The target is thioredoxin from Thermosphaera aggregans, a member of a family of small redox proteins. The site combines a helical face near the start of the chain with a loop and the strand that follows it. The binder is a nanobody, numbered sequentially along its chain rather than by an antibody scheme. Every structure and every effect on binding described here comes from computation, not experiment.

Target sequence: MYELNSREEFERALTANELVIIEYYYPGSKESSILSETIKELEKHIDPNIFVCKVNALREDITGEKLSPTPLIRVYYKGAMIFEQKGVFENLDLNVQVLRRGIRSTLASKGVKIRV

Starting nanobody: QVQLQESGGGLVQAGGSLRLSCAASGRTSSIKAVGWFRQAPGKEREFVAAIFWLFDPTKYVDSVKGRFTISRDNSKNTVYLEMNSLKPEDTAVYYCGASGRNRGVSDEPEDYAYWGQGTQVTVSS

At the start, the binder's CDR2 residues F52, L54, F55 and P57 cover a patch around target Y2 and F51. In CDR3, binder N102 and R103 hydrogen-bond in and around the target's I46 to I50 loop. Each trial mutates the current lead, initially this starting design, and is compared with it.

Trial 1. Is there any binding benefit from F52I+R103F?

Prediction: None, the pair is a large liability. No reliable binding pose emerges. Binder F52 rests against target F51 in the lead, while binder R103 hydrogen-bonds to the backbone of target E43, P48 and I50. Isoleucine removes an aromatic ring, and a phenylalanine side chain cannot donate hydrogen bonds, so either change could be responsible.

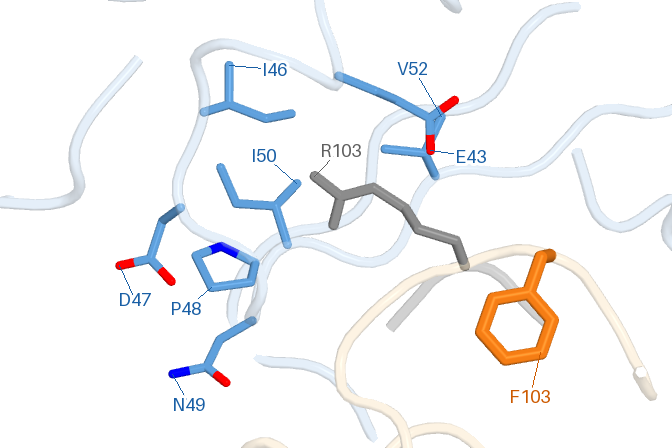
R103F near target E43, P48 and I50, with the old side chain in gray, the new one in orange and target residues in blue. Dashes in these pictures mark polar contacts in a single prediction; the text follows the consensus of the predictions, so the two can differ.

Trial 2. Judge the V105I variant: does binding to the target drop?

Prediction: Yes, it drops sharply, and the binder cannot be placed with confidence. Binder V105, in CDR3, has no steady contact with the target, and isoleucine adds just one carbon. The contacts do not explain this result.

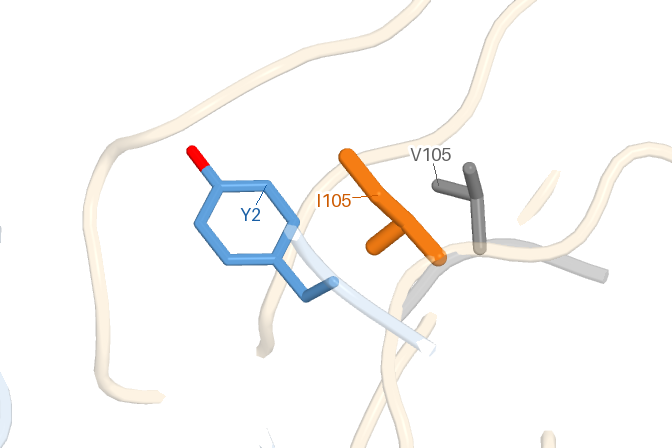
V105I, shown with target Y2.

Trial 3. True or false: the R103K variant binds less tightly than the current lead.

Prediction: True, much less tightly, with no dependable pose. Besides its hydrogen bonds, binder R103 lies against target E43, I46, P48 and V52. Lysine keeps the positive charge but lacks the broad, flat guanidinium group that can reach several backbone carbonyls at once. Charge alone seems insufficient here.

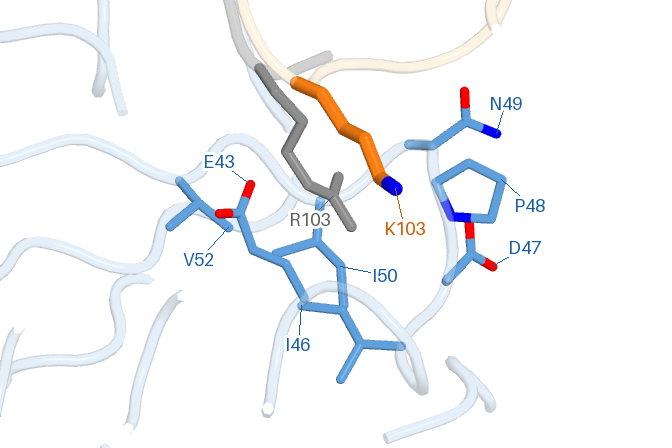
R103K beside target E43, I46, P48 and V52.

Trial 4. Is F52V harmful or helpful to the complex?

Prediction: Very harmful. The model finds no convincing arrangement of the two proteins. Valine is hydrophobic but much shorter than phenylalanine, and probably cannot replace the ring's contact with target F51. This also suggests that shrinking binder F52 could have been enough to explain trial 1.

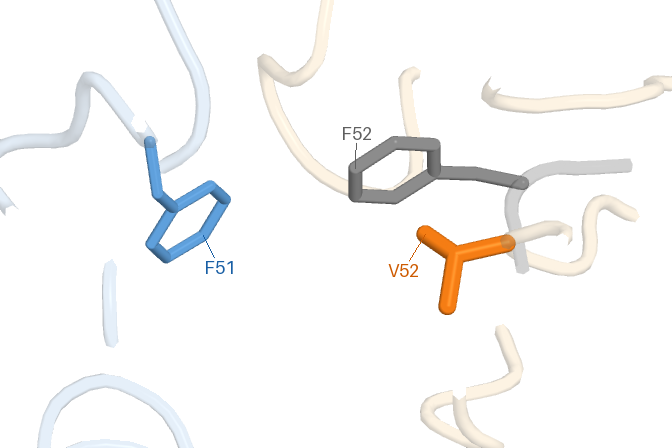
F52V next to target F51.

Trial 5. Does F52W+L54M bring any binding benefit?

Prediction: No benefit, no harm, and the lead stays. Binder W52 keeps the contact with target F51 and reaches Y2, while position 54 trades target F51 for A16. Binder F55 gains target L4, and binder P57 loses target Y2. In CDR3, G100 adds a backbone hydrogen bond to target N49, and R103 gains a salt bridge to target E43 but loses its bond to the I50 backbone. These exchanges may cancel out, and a larger aromatic ring at 52 appears acceptable in this pairing.

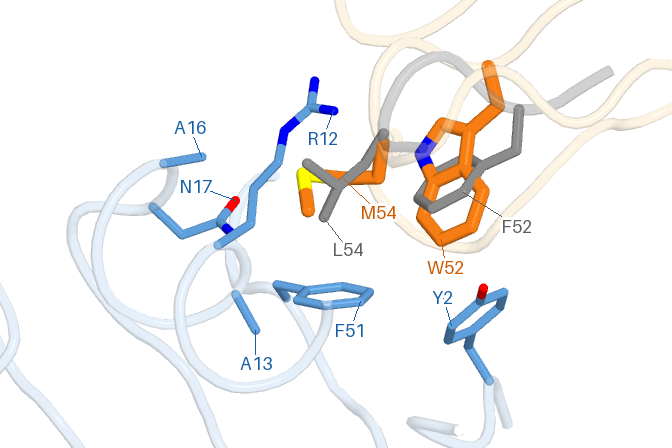
F52W+L54M among target Y2, A16 and F51.

Trial 6. Consider the G104N variant: does binding fall?

Prediction: Yes, steeply, leaving no trustworthy pose. Binder G104 only grazes target Y2, so lost contacts say little. It directly follows R103, however, and glycine may permit a backbone shape or a close approach that asparagine disturbs.

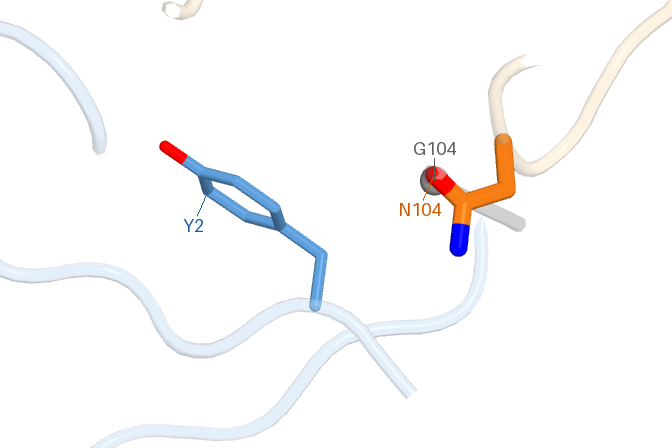
G104N, shown with target Y2.

Trial 7. True or false: the G100L variant binds less tightly than the current lead.

Prediction: False, it binds more tightly. Binder G100 brushes target P48 and N49, and leucine merely brushes P48, so there is little sign of new hydrophobic packing. Elsewhere, K32 in the binder's CDR1 gains a hydrogen bond to target N49. The benefit may be indirect, with leucine restricting CDR3 or shifting its neighbors. G100L is carried forward.

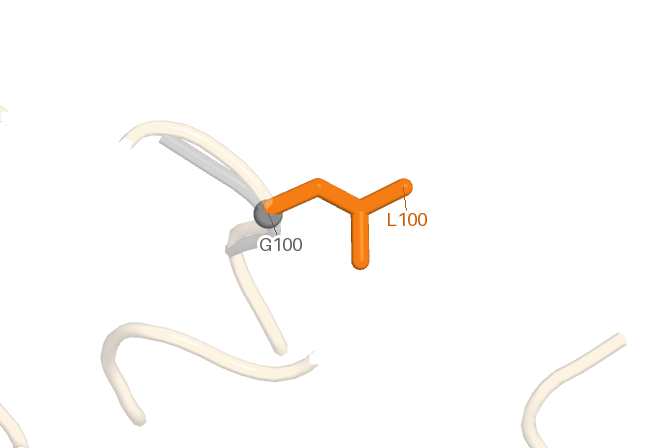
G100L, with no target residue close enough to be drawn.

Trial 8. Does N102S harm or help the complex?

Prediction: It does major harm, and the pose becomes uncertain. In the lead, the side chain of binder N102 hydrogen-bonds to target N17 and the N49 backbone, and lies against N49 and F51. Its own backbone pairs with that of target P48 and V52. Serine is still polar, but is probably too short to fill this space or reach the same partners.

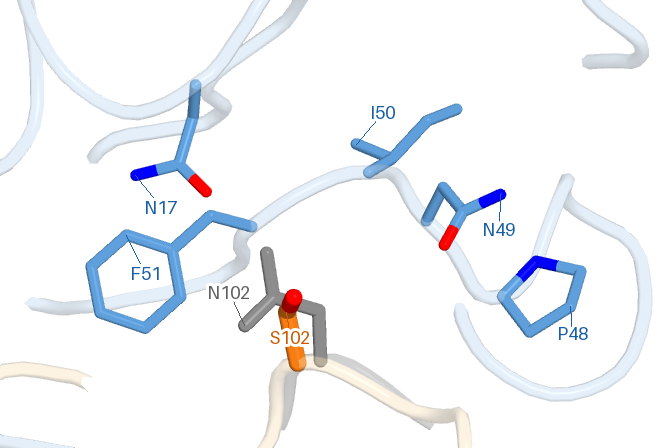
N102S near target N17, N49 and F51.

Trial 9. Is there any binding benefit from F55L+R103H?

Prediction: None, it is a severe liability, with no credible pose. Binder F55 spreads across target Y2, E9, R12 and F51, and leucine offers less surface. Histidine is shorter than arginine and unlikely to reproduce binder R103's bonds to the backbone of target E43, D47, P48 and I50. Trial 3 casts suspicion on R103H, but the two effects are not separated.

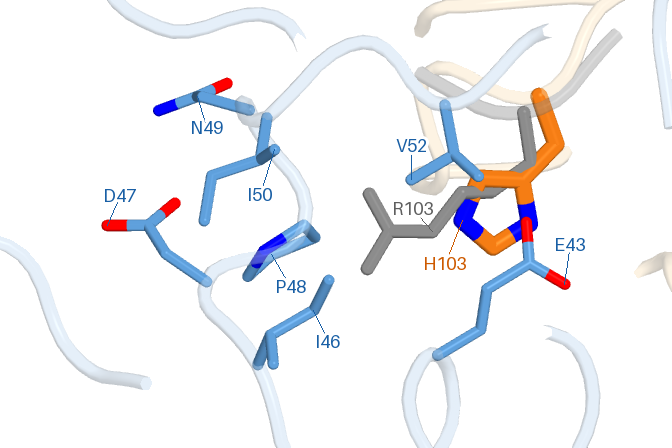
R103H beside target E43, D47, P48 and I50.

Trial 10. Judge the K32Y+F55V variant: does binding to the target drop?

Prediction: Yes, it drops a long way, and the binder has no well-defined placement. Tyrosine replaces the flexible binder lysine that hydrogen-bonds to target N49. Valine at 55 probably cannot span the patch from target Y2 to R12 and F51. Either loss, or both, could matter.

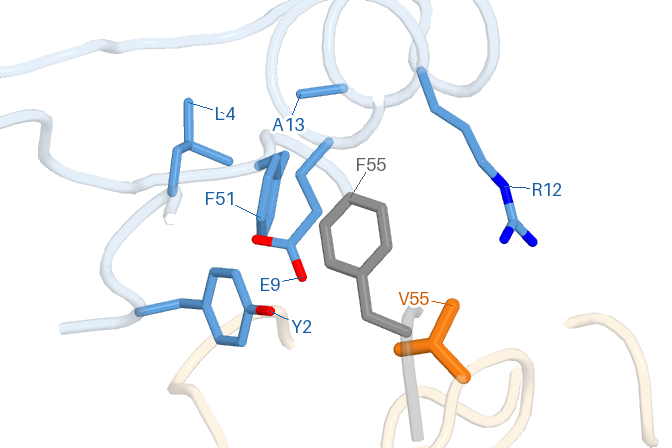
F55V, with the variant laid onto the earlier design's pose, near target Y2, E9, R12 and F51.

Trial 11. True or false: the P57A+S99D variant binds less tightly than the current lead.

Prediction: False, binding tightens. Binder A57 touches target Y2 as proline did, and binder F52 now reaches Y2 too. Position 99 in CDR3 has no lasting target contact as either serine or aspartate. Removing proline's ring might let CDR2 settle around Y2, but neither mutation can be credited alone. Both join G100L in the lead.

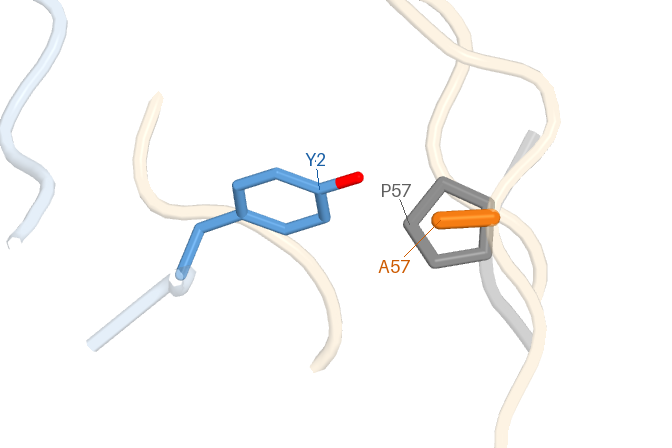
P57A next to target Y2.

Trial 12. Is F52R+L54Y harmful or helpful to the complex?

Prediction: Strongly harmful, with no reliable pose remaining. In the lead, binder F52 contacts target Y2 and F51, and binder L54 also leans on F51. Arginine brings a charge to this aromatic patch, and tyrosine adds rigid bulk beside it. Both are plausible problems, and their shares are unknown.

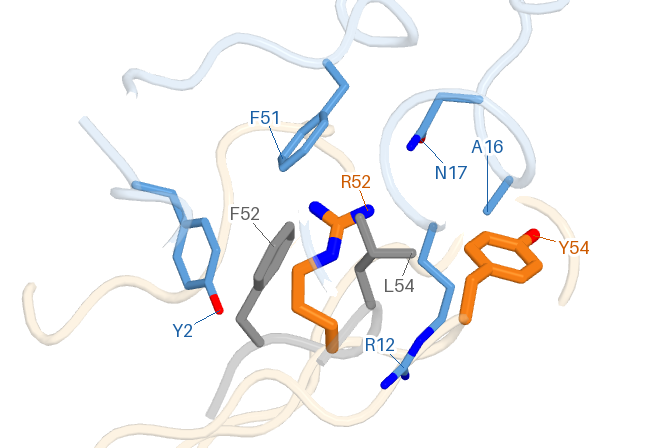
F52R+L54Y around target Y2, R12 and F51.

Trial 13. Does F55T+R103K offer any binding benefit?

Prediction: None, the cost is large and the pose is unresolved. Binder F55 now covers target L4 as well as Y2, E9, R12 and F51, a surface that small, polar threonine is unlikely to match. R103K again removes the guanidinium group from the target loop. Since it is very damaging alone in trial 3, this pair says little about F55T itself.

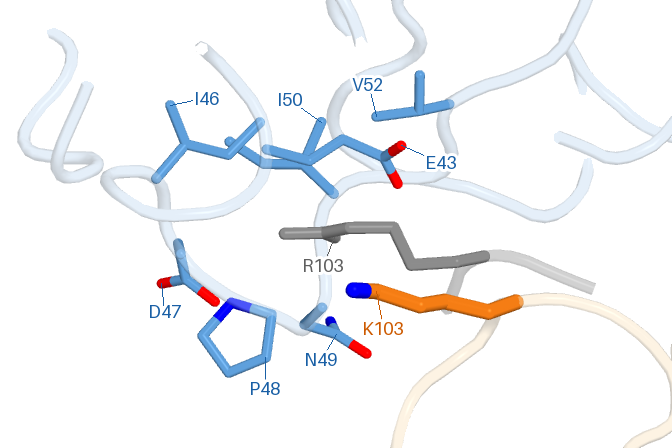
R103K near target E43, D47, P48 and I50.

Trial 14. Consider the W53F+V105I variant: does binding fall?

Prediction: No, it climbs, and both mutations enter the lead. Neither binder position, 53 in CDR2 or 105 in CDR3, touches the target consistently before or after, so the contacts offer no explanation. V105I alone is a large setback in trial 2. Its effect may depend on W53F or on the mutations adopted since.

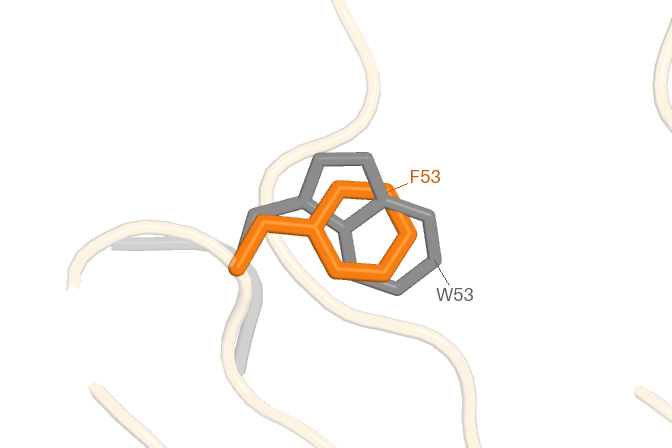
W53F, with no target residue near enough to be shown.

Trial 15. True or false: the F55L+N102L variant binds less tightly than the current lead.

Prediction: True, it binds less tightly, though it keeps a pose. Binder L55 retains target Y2, E9 and R12 but loses L4 and F51. Binder L102 preserves the backbone pairing with target P48 and V52 and lies against N49, I50 and F51, but gives up the side-chain hydrogen bonds to N17 and N49. Binder R101 gains target P48, while binder R103 loses target I46. Leucine may fill position 102 better than serine does, yet the pair sacrifices both polar bonds and aromatic coverage, so the lead is unchanged.

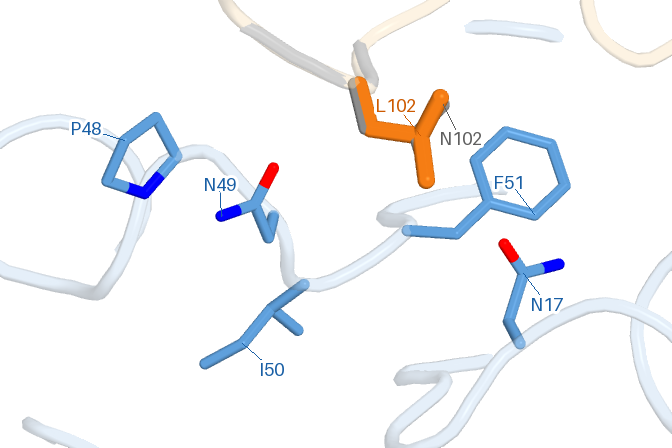
N102L among target N17, N49, I50 and F51.

The best design is the lead from trial 14, carrying W53F+P57A+S99D+G100L+V105I. It has a confidently modelled interface and is predicted to bind far better than the starting nanobody.

Final sequence: QVQLQESGGGLVQAGGSLRLSCAASGRTSSIKAVGWFRQAPGKEREFVAAIFFLFDATKYVDSVKGRFTISRDNSKNTVYLEMNSLKPEDTAVYYCGADLRNRGISDEPEDYAYWGQGTQVTVSS

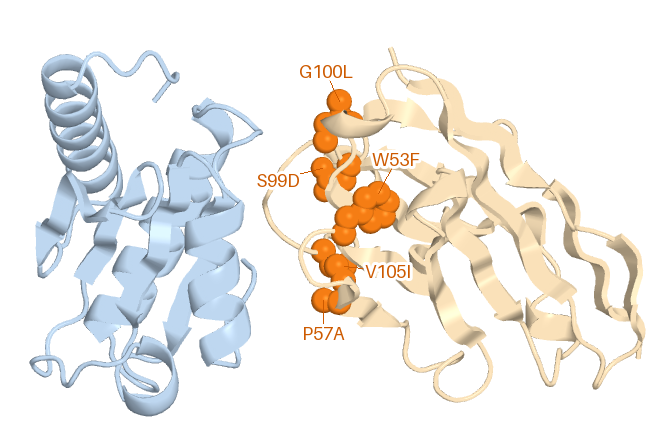
The whole final complex, with the target in pale blue, the binder in pale orange and side chains that differ from the start as orange spheres.

The predictions favor a binder that covers the target's aromatic patch and hydrogen-bonds to the adjoining loop. For the patch, they favor an aromatic ring at binder 52 against target Y2 and F51, a nonpolar side chain such as leucine at 54, and phenylalanine at 55 spanning target Y2, L4, E9, R12 and F51. Alanine suffices at 57. The case for F55 is less direct, since it is only ever changed alongside another residue.

For the loop, they favor asparagine at binder 102, bonding to target N17 and N49, and arginine at 103, bonding to the backbone of target E43, I46, D47, P48 and I50, followed by glycine at 104. They argue against a small aliphatic residue at 52, serine at 102, lysine at 103 and asparagine at 104. The predicted gains come from changes at the edge of the interface or away from it, with the central side chains left intact, and such changes need judging in the sequence that will carry them.